# Designing a minibinder against TrbH

The surface this binder covers on TrbH, a bacterial conjugal transfer protein, has three parts: an exposed strand at the end of the chain, the loop of small residues leading into it, and the face of a neighbouring sheet, where hydrophobic and charged side chains mix. The binder is a 65-residue miniprotein. None of these designs has been made or tested, so every structure and binding effect is a prediction.

Target sequence: MRQFALSALLVMALAGCASTAPYGNFATEPPAGLEERIATDTVKQLVTLYPPARTRFHLGQPTPDAYGSALVEALRAKGYALVEFKPGTAPQAGSPEAAAATAPGLNLHYLLDTAASPNLYRITVMVGQQSLSRAYLAQNDRVAPAGAWVRKE

Starting binder: MREIVIDFGGGKYSIEIDEDEPDLPFPYTPKNLALHILVVFGGRDFSSEDVKEFLRELKKKLESQ

Predicted complex (target, then binder):
């Protein structure tokens, strides 16, 4: 009985580990400043599409990485209301955190990765049912957009 | 600012071209846009055939302008 329960617990743990989010920062050892530059460019684009005074974003993932940290800072600097990702802890009822967590808004996710070439980086930002994507060229200690923003709806 | 809209695979794609953007390493030519689309969508969102078809539609839009 206890060995069966231990085996079931191990299987459930493995199944939990196999469940991965498609979003996150998968850029390995990016050039210094790349993630901050892309985050600045991301927020510049978001301002043209989602007015800060009328927009709340619900972050759908933790933001401990350099891109995510820069994104949150830049979004707040533009005046967006943000609800950060808070796993496992419900806010106290009646608190400002509980009111913010239930307020209407748009889910925000990001995926930063490399393209087929190691000096090409790609940002994808999901906002509600839309996505925004752009590629960036990292060359000679510089980071610049490699083309246009593409929006999918 | 220009916007190219392509209806493709049941979705609507808007490509926002700022011809005056100072930080771009390349001009917005049909070739450079095609390479960028390959980078953004290739292998992840579009199959190889999807990329070819999308770029064909993009070329048609650019030539009609």

At the start, the binder's second strand pairs with the target's Trp149 to Glu153. A binder loop lies over Pro145 to Ala148, and its first helix and the loop after it reach across the sheet. Residues numbered above 100 belong to the target, and lower numbers to the binder unless stated otherwise. Each trial mutates the best design so far, called the reference, and is compared with it.

Trial 1. With lysine 12 to asparagine, tyrosine 13 to aspartate and isoleucine 15 to tryptophan, predicted affinity falls sharply. All three sit on the pairing strand, where Lys12 forms a salt bridge with the target's Glu153, Tyr13 lies against Lys152 and Ile15 against Val150. The variant cannot be placed reliably on the target. Lost charge pairing and crowding by tryptophan are both plausible causes.

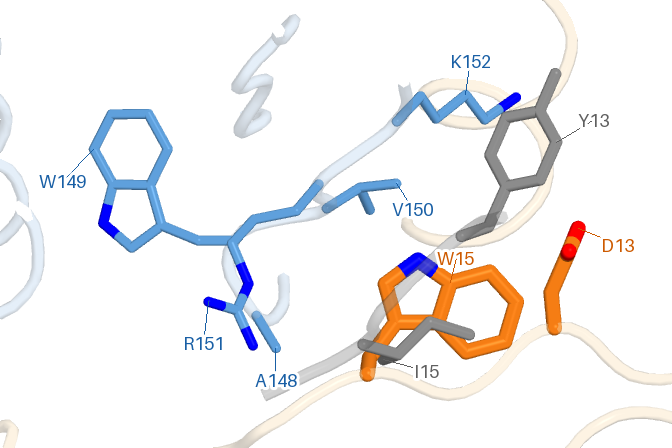
Isoleucine 15 to tryptophan and tyrosine 13 to aspartate near Val150 and Lys152, with old side chains gray, new ones orange and target residues blue. Only one of the repeated predictions is pictured each time, with dashes for its possible hydrogen bonds; the description keeps to bonds found in a majority of the models.

Trial 2. Aspartate 23 to methionine scores below the reference. The loop aspartate only grazes the target, whereas methionine settles against Pro145 and Gly147. However, Leu24 loses those same partners and Tyr28 loses Ala148. The new side chain seems to displace existing contacts, and a backbone hydrogen bond gained between Val40 and Arg122 does not make up for it.

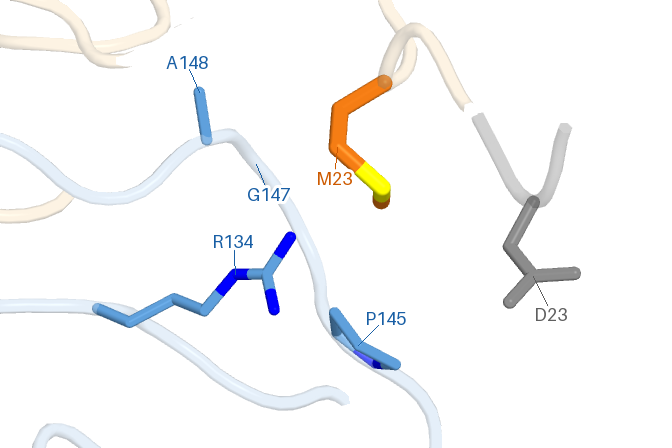
Aspartate 23 to methionine near Pro145 and Gly147, with the old binder laid onto the new pose.

Trial 3. Together, tyrosine 28 to glutamate, valine 39 to tyrosine and valine 40 to glutamine are predicted to be very damaging. On the helix, Tyr39 trades Leu120 and Ala135 for contacts with Ala115 and Arg122, and Gln40 hydrogen bonds to Ser133. In the loop, Glu28 gives up the ring's hold on Gly147 and Ala148. The new polar bonds may be poor compensation for the lost nonpolar contact.

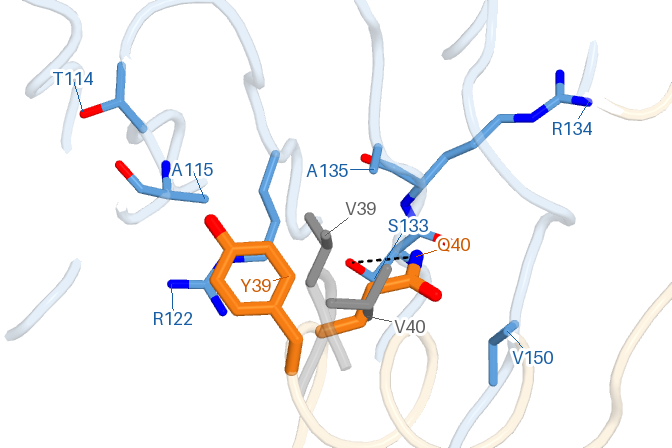
Valine 40 to glutamine and valine 39 to tyrosine beside Ala115, Arg122 and Ser133.

Trial 4. Lysine 12 to glutamine, glutamate 16 to phenylalanine and valine 40 to tyrosine score far below the reference. No trustworthy complex emerges. Glutamine lacks the charge that pairs with Glu153, phenylalanine cannot keep Glu16's hydrogen bond to the target's Gln45, and tyrosine may be too large for the space beside Ala135.

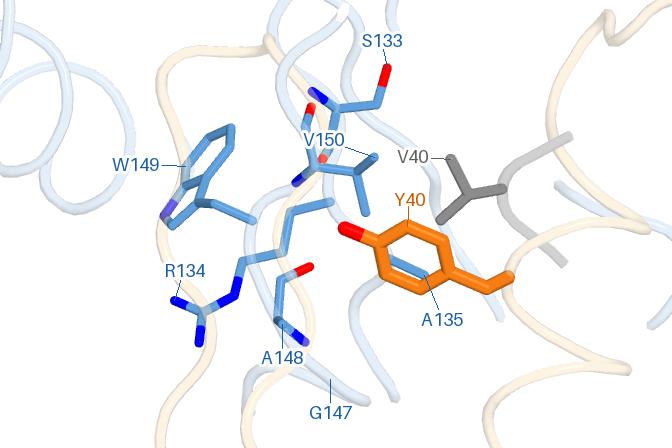
Valine 40 to tyrosine near Ser133, Arg134 and Ala135, with the variant laid onto the earlier design's pose.

Trial 5. Combining glutamate 3 to aspartate, glutamate 21 to phenylalanine and proline 25 to aspartate makes predicted affinity drop steeply. Asp3 keeps the salt bridge to Arg151, and position 25 stays marginal. Phe21 loses the salt bridge to Arg134 and finds no replacement, while Lys12's bridge to Glu153 also goes. These lost charge pairs may outweigh the relief of removing an acid near the target's Asp41.

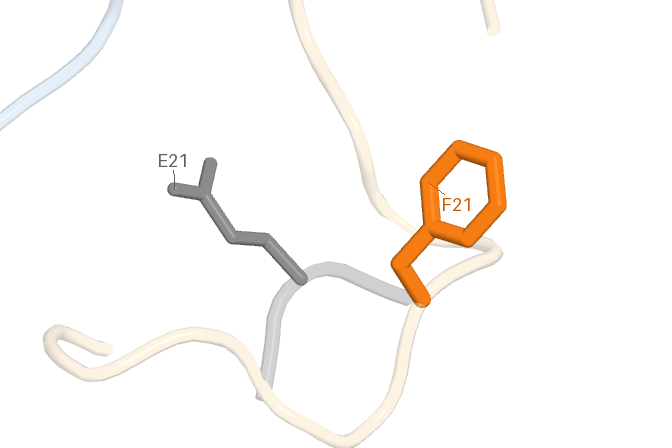
Glutamate 21 to phenylalanine, with the old binder laid onto the new pose and no target residue close enough to draw.

Trial 6. Leucine 24 to asparagine is predicted to be advantageous. Leucine touches Pro145 and Gly147, and asparagine keeps only Pro145, so the contacts do not explain the gain. A small polar residue may simply suit this loop better. The variant becomes the reference.

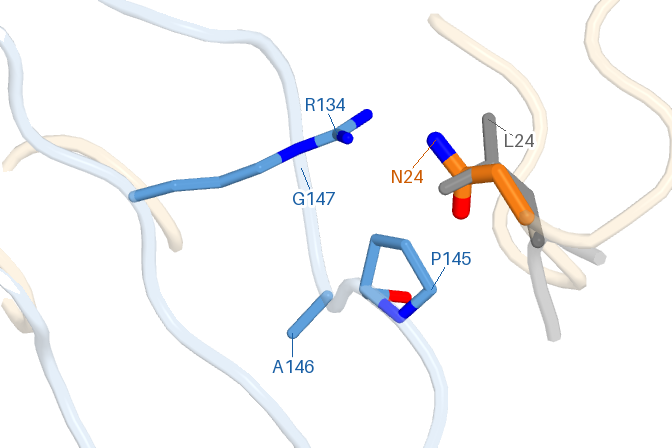
Leucine 24 to asparagine beside Pro145 and Gly147.

Trial 7. Glycine 11 to serine, isoleucine 15 to valine and histidine 36 to serine lower predicted affinity. Ser11 picks up Lys152, and Val15 still meets Val150. The largest contact change is on the helix. His36 nestles among Arg134, Ala135 and Ala146 to Ala148, hydrogen bonding to the Ala135 backbone, while serine retains only Gly147. This trial cannot apportion the loss.

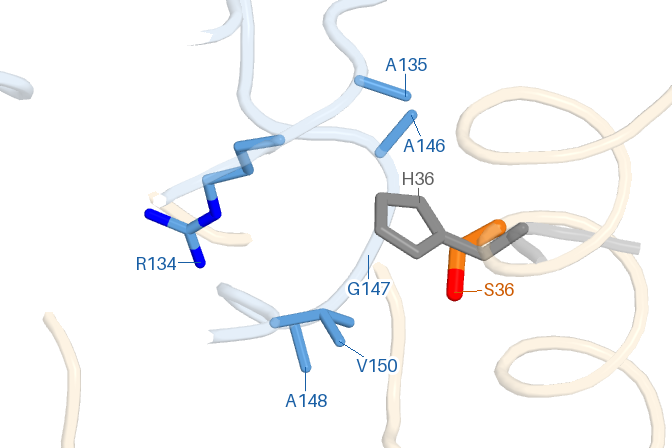
Histidine 36 to serine among Arg134, Ala135 and Gly147.

Trial 8. After isoleucine 15 to arginine, tyrosine 28 to glutamine and histidine 36 to tyrosine, the design scores far below the reference. Its position on the target is too uncertain to read contacts from. The mutations put a charge beside hydrophobic Val150, remove the ring covering Gly147 and Ala148, and enlarge the closely surrounded residue 36. Any of these could be responsible.

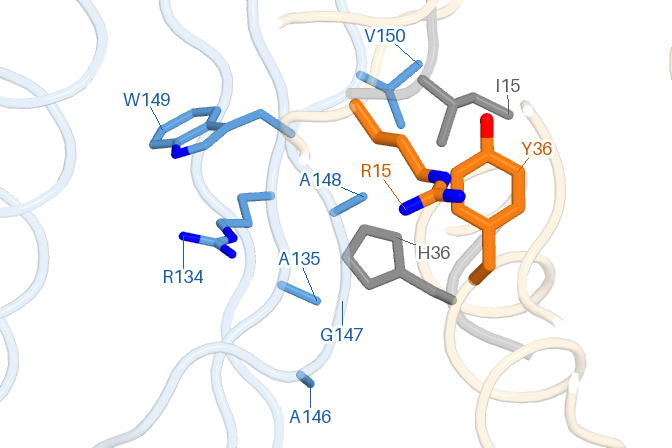
Histidine 36 to tyrosine and isoleucine 15 to arginine near Ala135, Ala148 and Val150, with the variant laid onto the earlier design's pose.

Trial 9. Glycine 11 to serine, now alone, is predicted to be damaging. Glycine only brushes Glu153, and serine adds contact with Lys152, which does not account for a loss. At the start of the pairing strand, the binder may need a backbone shape that glycine adopts more easily.

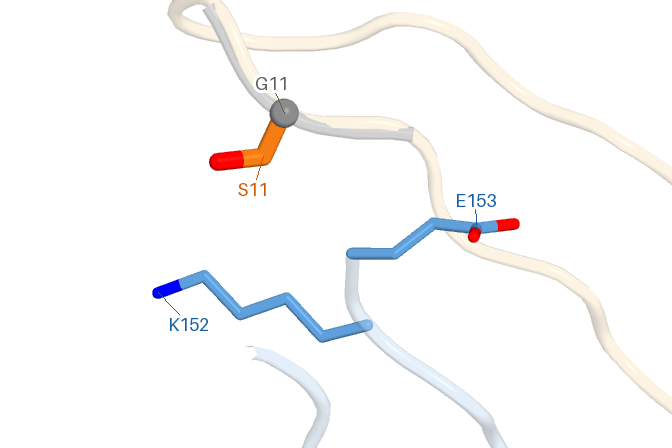
Glycine 11 to serine beside Lys152 and Glu153.

Trial 10. With valine 40 to isoleucine, phenylalanine 41 to tyrosine and serine 48 to glutamate, predicted affinity rises. Ile40 keeps valine's contacts with Arg134 and Ala135 and extends to Ser133 and Val150. Tyr41 stays against Val150, which Tyr13 now reaches too. Position 48, on the second helix, is off the interface before and after. Fuller packing around Val150 is a likely explanation, though no mutation is tested separately. All three carry forward into the new reference.

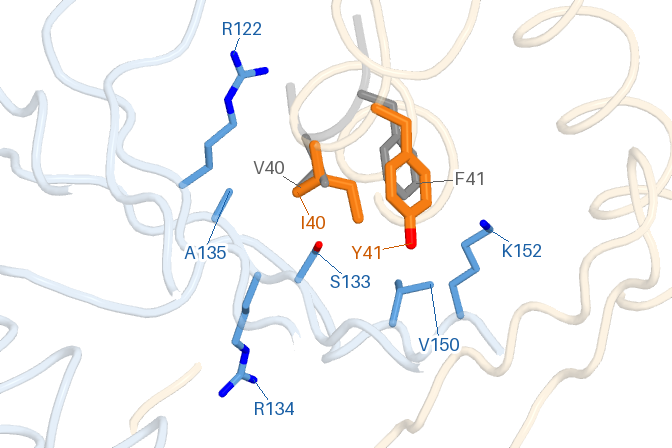
Valine 40 to isoleucine and phenylalanine 41 to tyrosine near Ser133, Ala135 and Val150.

Trial 11. Phenylalanine 26 to glutamate causes a large fall in predicted affinity. The loop's ring rests on the target's Leu137 and Ala146, while glutamate holds on to neither. Pro25 also loses Ala144, Ile40 loses Ala135, and His36 swaps its backbone hydrogen bond from Ala135 to Ala146. The phenylalanine appears to be a hydrophobic anchor that also positions its neighbours.

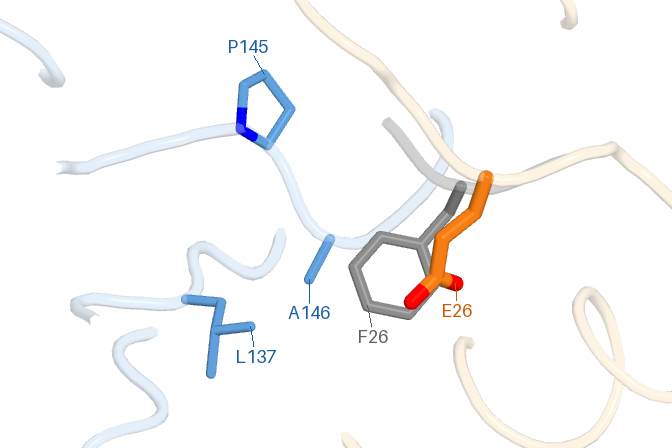
Phenylalanine 26 to glutamate near Leu137, Pro145 and Ala146.

Trial 12. Histidine 36 to serine, by itself, scores below the reference. Here histidine fits between the target's sheet and loop, hydrogen bonding to the backbones of Ala135 and Ala148. Serine loses those bonds and only skims the loop. Val39 gains Ala135, but Ile40 loses both Ala135 and Val150. The site seems to need a side chain that fills the space and reaches the backbone.

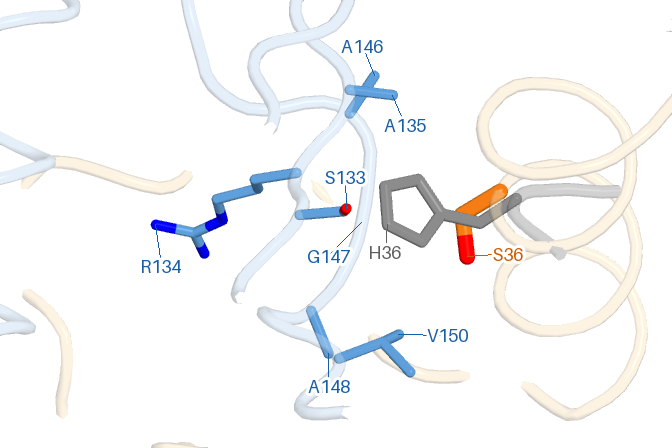
Histidine 36 to serine among Ala135, Gly147 and Ala148.

Trial 13. Glycine 11 to serine, asparagine 32 to glutamine and phenylalanine 54 to leucine are predicted to be strongly damaging. None of the new side chains makes more than glancing contact. Elsewhere, Lys12 loses its salt bridge, Tyr28 loses Gly147 and His36 loses its bond to Ala148, despite gains at Ile40 and Tyr41. Ser11 is already suspect, and shrinking Phe54, away from the target, may disturb the binder's own fold.

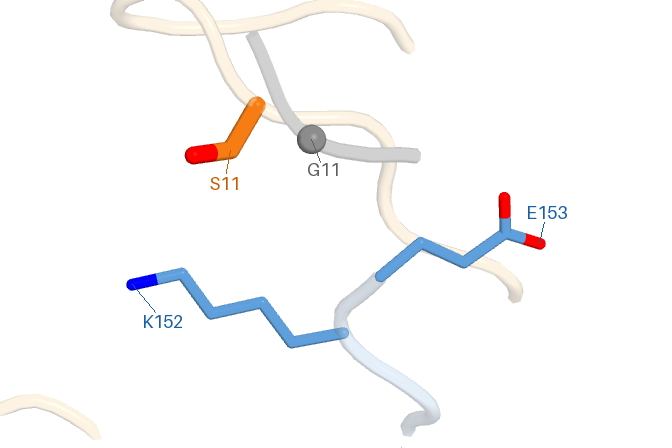
Glycine 11 to serine near Lys152 and Glu153.

Trial 14. When glycine 11 to serine joins glycine 42 to isoleucine and arginine 44 to glycine, predicted affinity falls a long way. Arg44, in the loop after the first helix, lies against Leu111 and Arg122, forms a salt bridge with Asp113 and hydrogen bonds to Thr124. Glycine loses all of this, and Ile42 scarcely reaches Arg122. A new bridge from Asp45 to Lys152 is not enough. Removing the arginine probably matters, but both original glycines are replaced too.

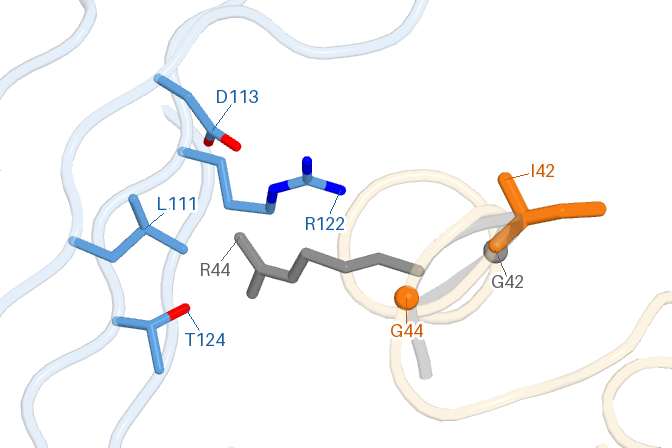
Arginine 44 to glycine and glycine 42 to isoleucine near Leu111, Asp113, Arg122 and Thr124.

Trial 15. Glutamate 16 to phenylalanine, proline 25 to valine and histidine 36 to serine score below the reference. Phe16 keeps the backbone pairing with Trp149 and lies against the target's Leu49, Trp149 and Arg151, at the cost of the Gln45 hydrogen bond and a salt bridge to Arg151. Val25 loosens from Ala144, and Ser36 again leaves its site largely empty. Since Ser36 is unfavorable alone, the ring's own effect remains unclear.

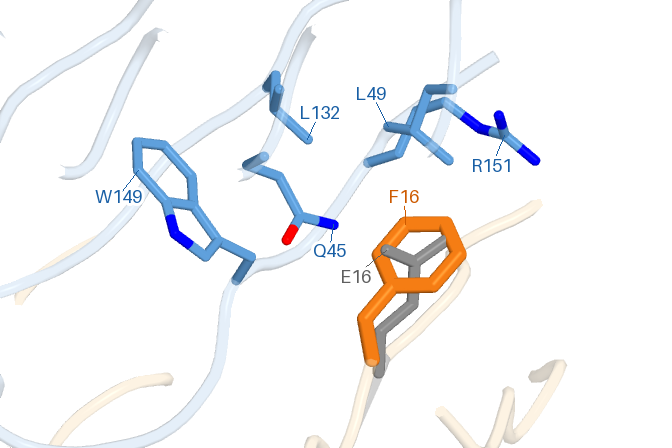
Glutamate 16 to phenylalanine near the target's Gln45, Leu49, Trp149 and Arg151.

Trial 16. For isoleucine 15 to valine alone, predicted affinity falls. Both side chains meet Val150. Elsewhere, His36 gains contact with Ala148 and Val39 loses Leu120. These shifts offer no clear explanation, though a side chain one carbon shorter may fill the space by Val150 less snugly.

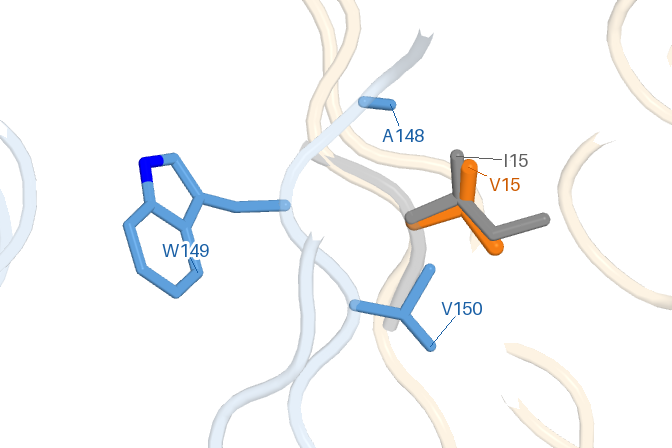
Isoleucine 15 to valine beside Ala148, Trp149 and Val150.

Trial 17. Proline 25 to valine is predicted to be tolerated, scoring about level with the reference. Either small nonpolar residue rests against Ala144, suggesting that the loop does not depend on proline's rigidity. The reference keeps its proline.

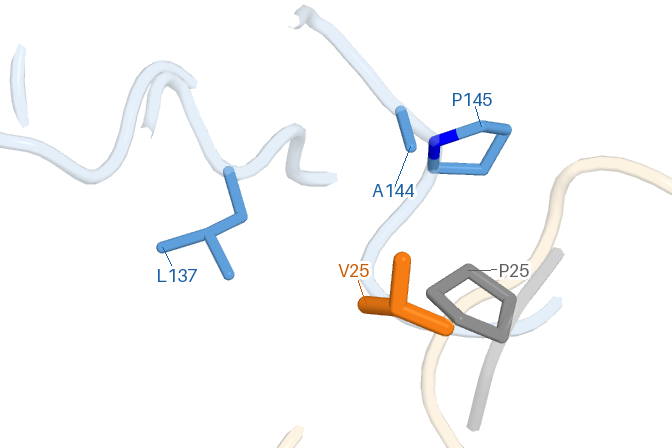
Proline 25 to valine near Ala144 and Pro145.

Trial 18. Tyrosine 13 to methionine, serine 14 to threonine and glutamate 21 to aspartate bring a steep drop in predicted affinity. Met13 keeps Val150 but loses Lys152. Thr14 preserves the backbone bond to Arg151, and Asp21 still pairs with Arg134. Further off, Tyr28, Ile40 and Arg44 each lose a partner while other residues gain. The contacts do not readily explain so large a drop, although the lost ring may contribute.

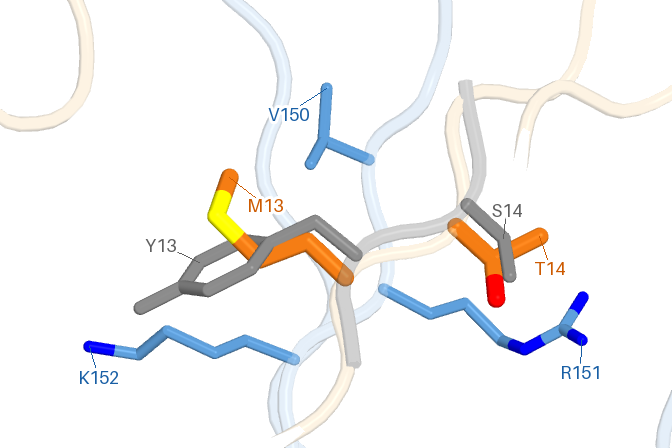
Serine 14 to threonine and tyrosine 13 to methionine along Val150, Arg151 and Lys152.

Trial 19. Glutamate 3 to aspartate, glutamate 21 to arginine and arginine 44 to alanine score far below the reference. Asp3 no longer bridges to Arg151, and neither does Glu16. Arg21 gives up Arg134 and sits near a like charge, the target's Lys44. The binder's Ala44 cannot reach Asp113 or Thr124, and Phe26 slips off Leu137. The combined loss of charge pairs is a plausible cause.

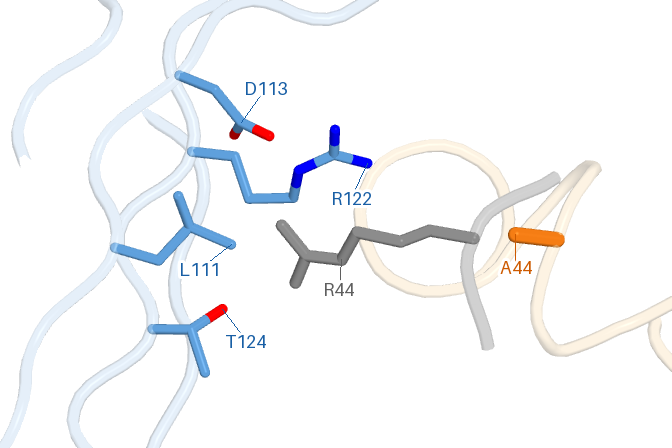
Arginine 44 to alanine near Leu111, Asp113, Arg122 and Thr124.

The best design is the one from trial 10, carrying Asn24, Ile40, Tyr41 and Glu48. It is predicted to bind far better than the starting binder, and its interface is modelled with confidence.

Final binder: MREIVIDFGGGKYSIEIDEDEPDNPFPYTPKNLALHILVIYGGRDFSEEDVKEFLRELKKKLESQ

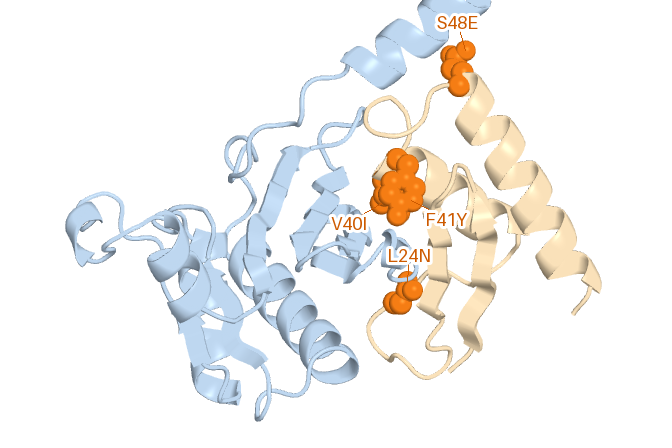
The whole final complex, with the target pale blue, the binder pale orange and side chains that differ from the start as orange spheres.

For this target, the predictions favor a binder strand that pairs through residues 12, 14 and 16 with the target's Glu153, Arg151 and Trp149, preceded by glycine at 11. They favor hydrophobic cover for Val150, supplied here by Tyr13, Ile15, Ile40 and Tyr41. Phe26 against Leu137 and His36 against the backbone of Ala135 and Ala148 both have support from single mutations. In the binder's loop, asparagine is preferred to leucine at 24, and position 25 accepts proline or valine.

Around this core, the predictions favor complementary charges: Lys12 for Glu153, Glu3 and Glu16 for Arg151, Glu21 for Arg134, and Arg44 for Asp113. That evidence, like the case for a ring at 28, comes only from combined mutations. They disfavor an acid at 26, smaller side chains at 15 or 36, serine at 11 and methionine at 23. The last two add contacts yet lower predicted affinity, so a new contact has to be weighed against what it may disturb.